Side-chain recognition between a minibinder and a YheO-like PAS domain protein

The target is a bacterial YheO-like PAS domain protein.

Target sequence: MNQTMLKQYSVLVEFLGKTLGPDYEVALHDIGDYTNSIVAIANGHISGRTIGAPMTNLGLNVISDKSYKNKDYKLNYNGVSKDQRILRSSTMFIKDENEELVGMLCINFDDKRYVDITNQILKLCHPDELIEQNSTYESVSSIAAEAESFSGSITEVTTNALKKISSDNNIPIDRLTQDERLHIVDILNQKGIFMLKGAVSEVAKQLHCSEPSIYRYLSKLNKVKED

Starting binder sequence: GRAALEARRDRLERELLALAKALMAVYGQSDDGSLPVYAAGFNDLQLEALRRALAIPGTKQDKLDAVKREINRVKRQIREVEARLAQ

Predicted structure:
């Protein structure tokens, strides 16, 4: 991104951050350095990112598949806050005169305060017995579906991995020996599954064993590989 | 030949992407050691890069710095291949 563009978009970041308010994070990414891509940010407390933070997963995907050539922005997709809440995220692609990607302007909207206000309005307009009958469940259901999507993602990844291991090794998952559990945990560990948040709990659930058992298997596998 | 250089450039670009995704995931690692949910979508090359990054001894910042050095090394190799292709 040339210096004129950088200056103007940095002013825009500040302007939008002040105008939209503290529930909107605005970040400017320079594509020239994936390792330190954020060059300007307003309200960065929402994602926990600061100047010099690396490129986002969306940004890396867009650069890799060149999908920016067919679009000028992507709107209203799921982002993640620093405390793992869902954000409403949007990204504008900044292109040079040759239609090459030079930057990204990202907006992350944290709707938590608006949800809280909406719930308070509903309580004022509808007594608790009416709220149960008529309206609150759909709003809560939407938020729960977003949270369930993240939980379902780790469940789906784990289930698919176990089905493949069961098929590849002729191991029925419903009745496992201790050696079979160790073997399954080894394969899952080699695939990086245990790096994922919640993976130990989910694997323990699906293998019908305790979380401490999963940690003991992982510890045993690490000692053997060191040998 | 030209085809070999193009194949090498394509391999280096895949390695660069894997390192960039590993950097992002280490940066987003929670204090309890949990990785961000989007790491579940990484392919085998990207997961291997992440595993290697997490195995680097030291603090989170030490890991980030080491991955950044590898990214810069791969970028230089890509520039070298691209220069030879421009001949």
């Amino acid at each position: 991104m040339n210096q004129t563009m950088l200056k103007q978009y940095s002013v825009l970041v500040e302007f939008l951050g002040k105008t939209l308010g503290p529930d909107y994070e605005v970040a400017l990414h320079d594509i020239g350095d994936y390792t330190n891509s954020i060059v300007a940010i307003a309200n960065g407390h929402i994602s926990g990112r600061t100047i010099g933070a690396p490129m986002t997963n969306l940004g890396l995907n867009v650069i890799s598949d060149k999908s920016y050539k067919n679009k000028d922005y992507k709107l209203n997709y799921n982002g993640v806050s620093k405390d793992q809440r869902i954000l409403r995220s949007s990204t504008m692609f900044i292109k040079d005169e040759n239609e090459e990607l030079v930057g990204m302007l990202c907006i992350n909207f944290d709707d938590k305060r608006y949800v809280d206000i909406t719930n308070q309005i509903l309580k004022l307009c509808h007594p608790d017995e009416l709220i149960e009958q008529n309206s609150t469940y759909e709003s809560v259901s939407s938020i729960a579906a977003e949270a369930e999507s993240f939980s379902g993602s780790i469940t789906e990844v784990t289930t698919n991995a176990l089905k493949k291991i069961s098929s590849d090794n002729n191991i029925p998952i419903d009745r496992l020996t201790q050696d079979e559990r160790l073997h399954i945990v080894d394969i899952l560990n080699q695939k990086g599954i245990f790096m994922l948040k919640g993976a130990v709990s989910e694997v323990a659930k699906q293998l019908h064993c305790s979380e401490p058992s999963i940690y003991r298997y992982l510890s045993k596998l690490n000692k053997v590989k060191e040998d | 030949g030209r085809a070999a250089l193009e194949a090498r450039r394509d391999r280096l670009e895949r390695e660069l992407l894997a390192l960039a995704k590993a950097l992002m995931a280490v940066y987003g690692q929670s204090d309890d050691g949990s990785l961000p949910v989007y790491a579940a979508g990484f392919n085998d090359l990207q997961l291997e890069a992440l595993r290697r990054a997490l195995a680097i001894p030291g603090t989170k910042q030490d890991k980030l710095d080491a991955v950044k050095r590898e990214i810069n090394r791969v970028k230089r190799q890509i520039r070298e291949v691209e220069a030879r292709l421009a001949q």

All structures and effects on binding described here are inferred by computation, and none has been measured.

1. The first candidate carries S34D, at a binder loop position where serine has no lasting contact with the target. Predicted affinity is essentially unchanged, and the starting design remains the parent sequence. Aspartate finds no steady partner either, which probably explains why the added charge matters so little.

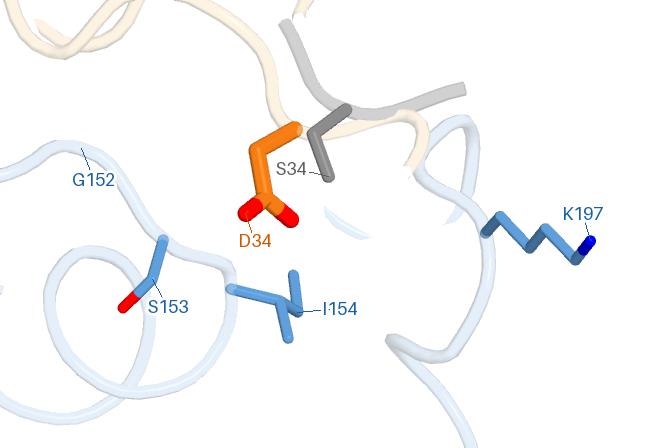
The S34D site, with the old side chain in gray, the new one in orange, and target residues Gly152, Ser153, Ile154 and Lys197 in blue. Only one of the repeated predictions is pictured each time, with dashes for its possible hydrogen bonds; the text counts only contacts that most of the models share.

2. L47E replaces a leucine in the binder's third helix that only grazes target Lys191. The candidate is expected to bind about as well as the parent sequence and is set aside. Although glutamate could in principle pair with lysine, Glu47 forms no persistent contact. A nearby opposite charge does not guarantee a salt bridge.

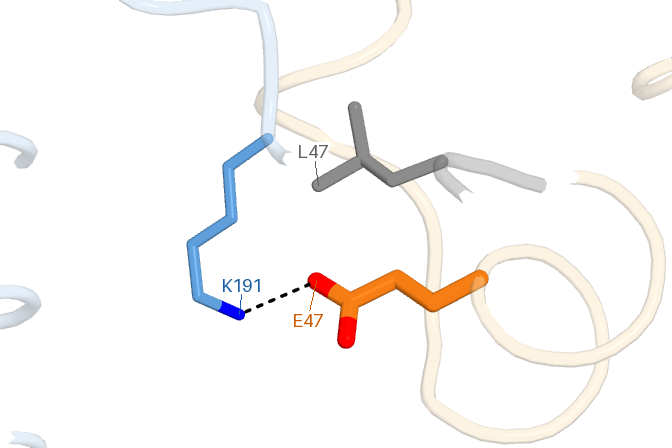
L47E beside target Lys191.

3. P36W changes a loop proline with no stable target contact, while L47Y again replaces the leucine near target Lys191. Predicted binding stays level, and neither edit is kept. Binder Trp36 merely brushes target Arg49 and Met195, and the new tyrosine has no steady partner. The binder shifts, and its Met24 loses contact with target Leu60. The larger rings apparently bury little useful surface.

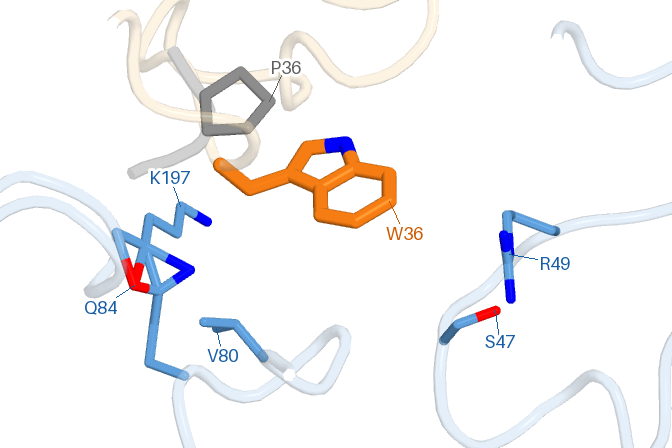
P36W near target Ser47, Arg49, Val80, Gln84 and Lys197, with the old binder superimposed on the new pose.

4. Y27L removes an aromatic ring in the binder's first helix that rests against target Ala53 and Pro54. The candidate is predicted to bind more weakly, so tyrosine stays. No reliable binding arrangement emerges, leaving the leucine's contacts unknown. Aromatic faces often stack well against proline, and a shorter, branched side chain may be unable to reproduce that fit.

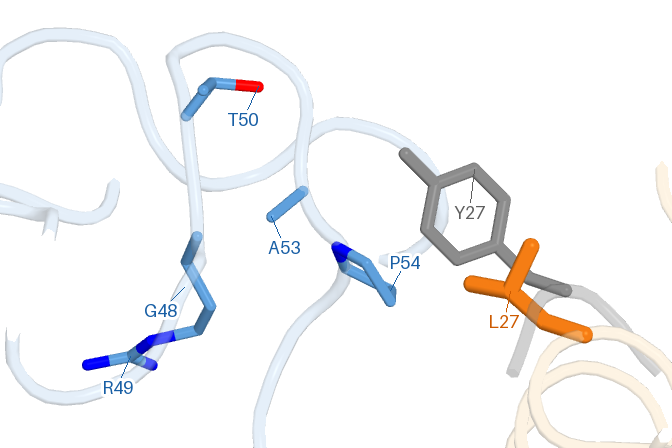
Y27L with target Gly48, Arg49, Thr50, Ala53 and Pro54.

5. K21A and L54K are made together. In the binder's first helix, Lys21 hydrogen-bonds to target Asn57 and Asn61 and lies against target Leu60; in its third, Leu54 has no regular target contact. The pair is expected to reduce affinity and is dropped. This candidate cannot be placed on the target with confidence. Losing lysine's polar tip and nonpolar stem is a plausible cause, but an effect of L54K on the binder's own fold cannot be excluded.

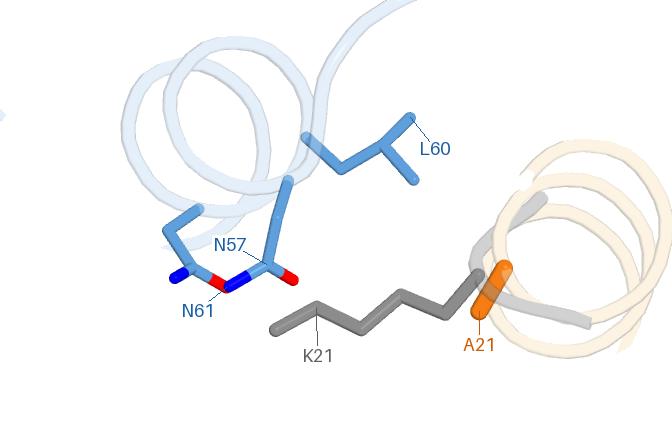
K21A with target Asn57, Leu60 and Asn61.

6. L23Y alters a first-helix leucine that sits against target Thr35 and Pro54. This candidate is predicted to bind more tightly and becomes the parent sequence. Tyrosine keeps both partners, perhaps covering them better with its broad ring. Elsewhere, binder Ala20 gains contact with target Tyr34, binder Lys68 loses its hydrogen bond to target Asn36, and binder Ile71 leaves target Thr35, so the benefit may not be purely local.

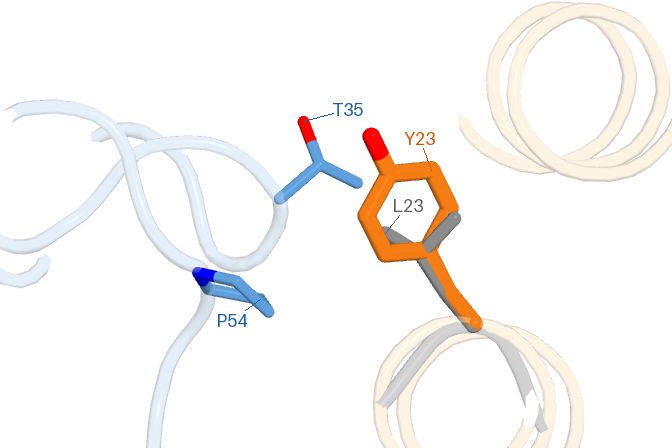
L23Y with target Thr35 and Pro54, the old binder overlaid on the new pose.

7. M24Y replaces a first-helix methionine lying across target Thr56, Asn57 and Leu60, and L35A shortens a loop leucine that touches target Met195. Expected affinity is much the same, and the parent sequence stands. Tyrosine keeps target Thr56 and Asn57 but not Leu60, while alanine only skims target Lys197. As the binder moves, its Tyr38 meets target Met195, its Ala40 meets target Phe194, and its Gly41 backbone hydrogen-bonds to target Asn222. These gains may offset the losses.

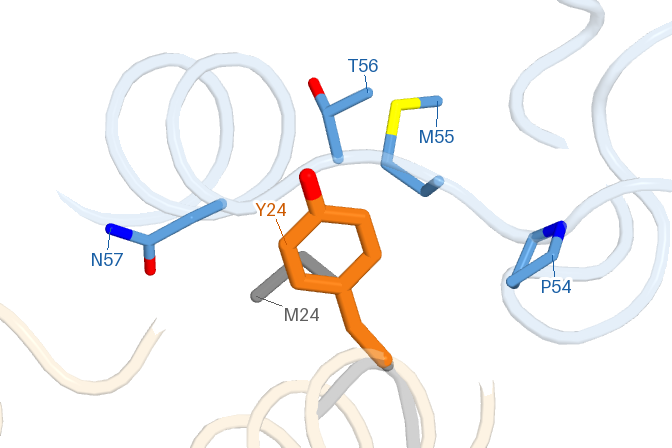
M24Y with target Pro54, Met55, Thr56 and Asn57, the old binder superimposed on the new pose.

8. L17I moves the branch point of a first-helix side chain that contacts target Leu60 and Ser64. The edit is expected to enhance affinity and is carried forward. Isoleucine retains only the contact with target Ser64, and the binder settles into a different position. The contacts alone do not explain the gain, though the new shape may let the helix seat more comfortably.

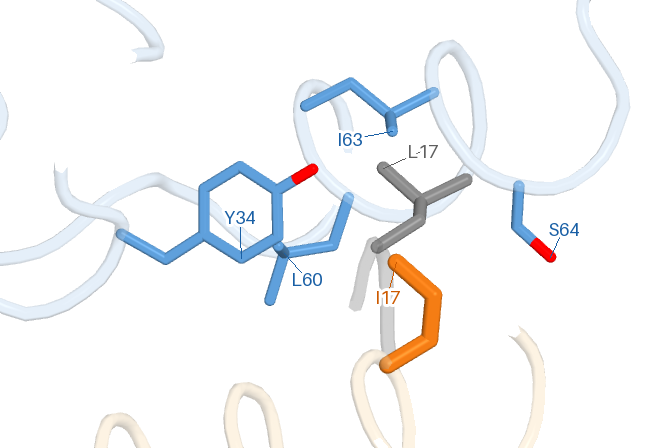
L17I among target Tyr34, Leu60, Ile63 and Ser64.

9. G28D and G41E put acidic side chains into the binder's first and second helices, respectively. Gly28 has no consistent target contact, whereas the Gly41 backbone hydrogen-bonds to target Asn222 in the current parent sequence. The candidate is predicted to bind more tightly, and both edits are adopted. Binder Asp28 forms a salt bridge with target Arg49, and binder Glu41 hydrogen-bonds to target Asn57, while binder Ala40 loosens its contact with target Tyr215. The new polar pairs may account for the gain, and replacing glycine may also steady the helices. Neither edit can be credited alone.

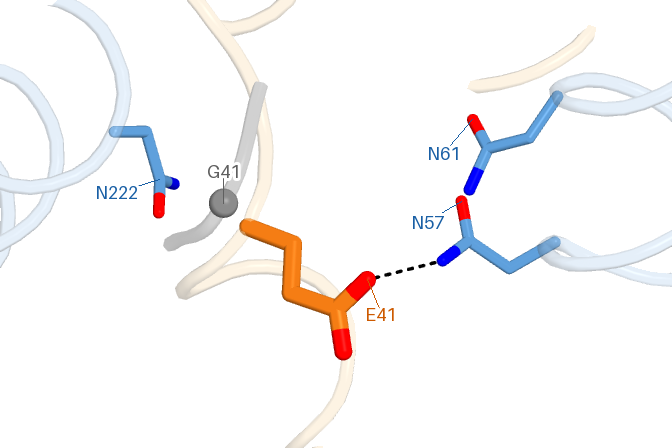
G41E with target Asn57, Asn61 and Asn222.

10. L16V and L47A trim two binder leucines: Leu16 in the first helix touches target Tyr34, and Leu47 now rests on target Tyr215. Little change in affinity is predicted, and both leucines are retained. Valine still reaches target Tyr34, while alanine has only marginal contact with target Gln190 and Lys191. The binder repositions so that its Ile17 also meets target Tyr34, possibly compensating for the lost bulk.

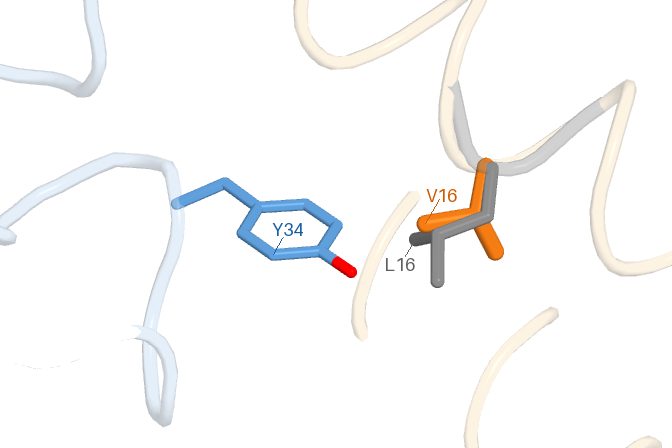
L16V beside target Tyr34, with the old binder overlaid on the new pose.

11. Y38D exchanges a second-helix tyrosine, which lies against target Asn57, for a short acid. The edit is expected to reduce affinity and is not kept. Aspartate makes no sustained target contact, and binder Met24 also parts from target Leu60. The ring probably supplies reach and packing surface that help hold this region together.

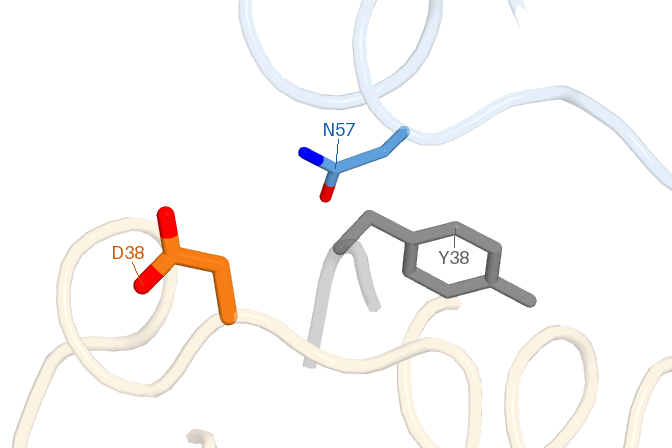
Y38D beside target Asn57.

12. L35P edits the binder loop leucine, which at this stage contacts target Tyr215. Predicted binding is comparable, so the parent sequence is unchanged. Proline lies against target Met195 instead, and binder Val37 picks up target Ser153 and Val157. One set of packing contacts appears to substitute for another.

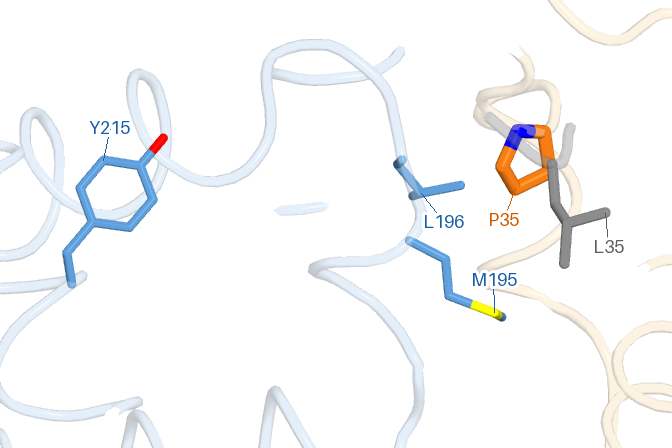
L35P with target Met195, Leu196 and Tyr215.

13. With L35I, the same leucine on target Tyr215 gives way to its isomer. No appreciable change in affinity is expected, and leucine stays. Isoleucine contacts target Met195, with a hydrogen bond between their backbones, and binder Ser34 meets target Lys197. Taken with the proline variant, this suggests that the loop has several similarly favorable ways to meet the target.

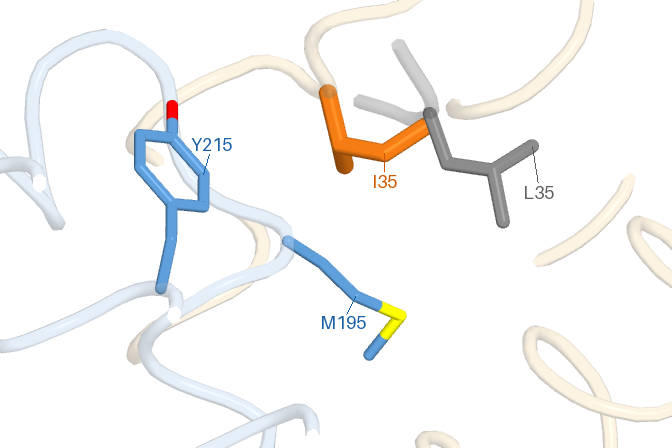
L35I with target Met195 and Tyr215.

14. A40V enlarges a second-helix alanine that is only just in reach of target Tyr215, Leu218 and Asn222. The candidate is predicted to bind about as tightly as the parent sequence and is not taken forward. Valine makes fuller contact with target Tyr215 and Leu218. Its lower preference for helices may cancel the benefit, although the contacts do not establish this.

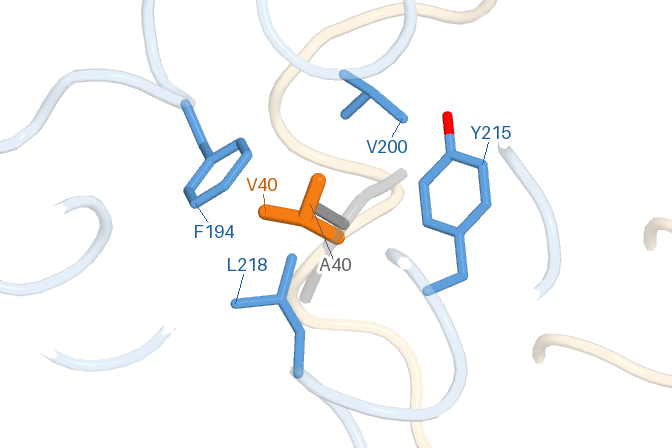
A40V among target Phe194, Val200, Tyr215 and Leu218.

15. E41T replaces the second-helix glutamate that hydrogen-bonds to target Asn57. Expected affinity holds steady, and glutamate is retained. The shorter threonine scarcely reaches that asparagine, so the hydrogen bond seems dispensable. The gain in candidate 9 may therefore owe more to Asp28, or to replacing glycine, than to this bond.

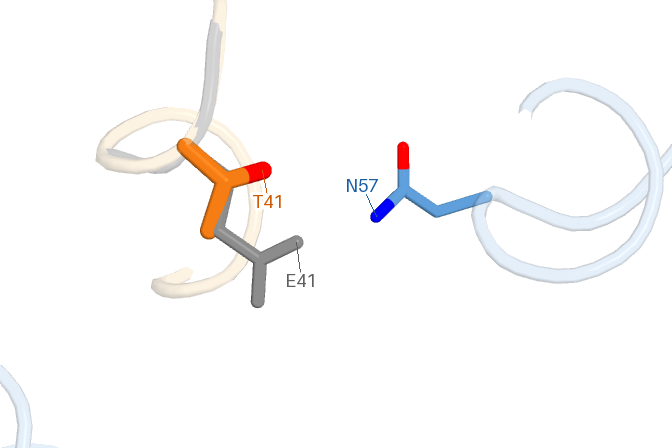
E41T beside target Asn57, with the old binder superimposed on the new pose.

The best design overall is candidate 9, which differs from the start by L17I, L23Y, G28D and G41E. It is predicted to bind far more tightly than the starting binder, and its interface is modelled with confidence.

Final binder sequence: GRAALEARRDRLERELIALAKAYMAVYDQSDDGSLPVYAAEFNDLQLEALRRALAIPGTKQDKLDAVKREINRVKRQIREVEARLAQ

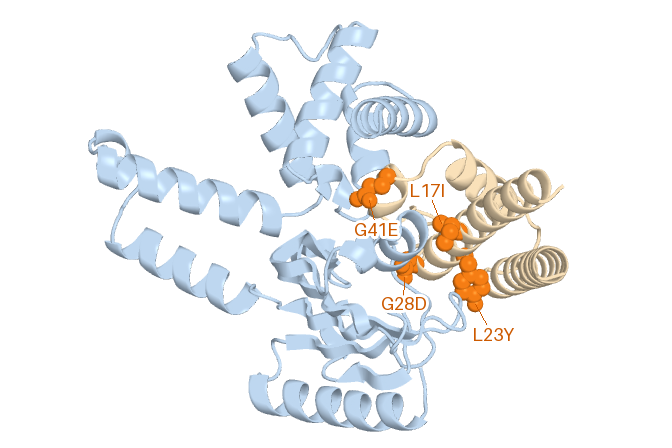
The whole final complex, with the target in pale blue, the binder in pale orange, and side chains that differ from the start as orange spheres.

The predictions favor a binder whose first helix covers the target's Tyr34 and Thr35 and its surface from Ala53 to Ser64. Tyrosine is preferred to leucine at binder positions 23 and 27, both beside target Pro54, and isoleucine is preferred to leucine at position 17. Around target Asn57 and Leu60, the favored design offers hydrogen bonds from Lys21, flexible nonpolar packing from Met24 and an aromatic ring from Tyr38. An acid at binder position 28 complements target Arg49, although the support for it, as for Lys21, comes from paired edits.

A second patch joins binder Leu35, Val37, Ala39 and Leu47 to target residues 194 to 196 and Tyr215. Binder Asp44 and Lys68 add modelled salt bridges to target Lys223 and Asp33, respectively, whose importance is untested. Binder positions 16, 34, 35, 36, 40 and 47 tolerate the substitutions tried without a predicted gain, and position 41 accepts threonine as readily as glutamate. The predictions argue against trading the ring of Tyr27 for leucine, reducing Tyr38 to a short acid, or removing the Lys21 side chain while placing lysine at binder position 54.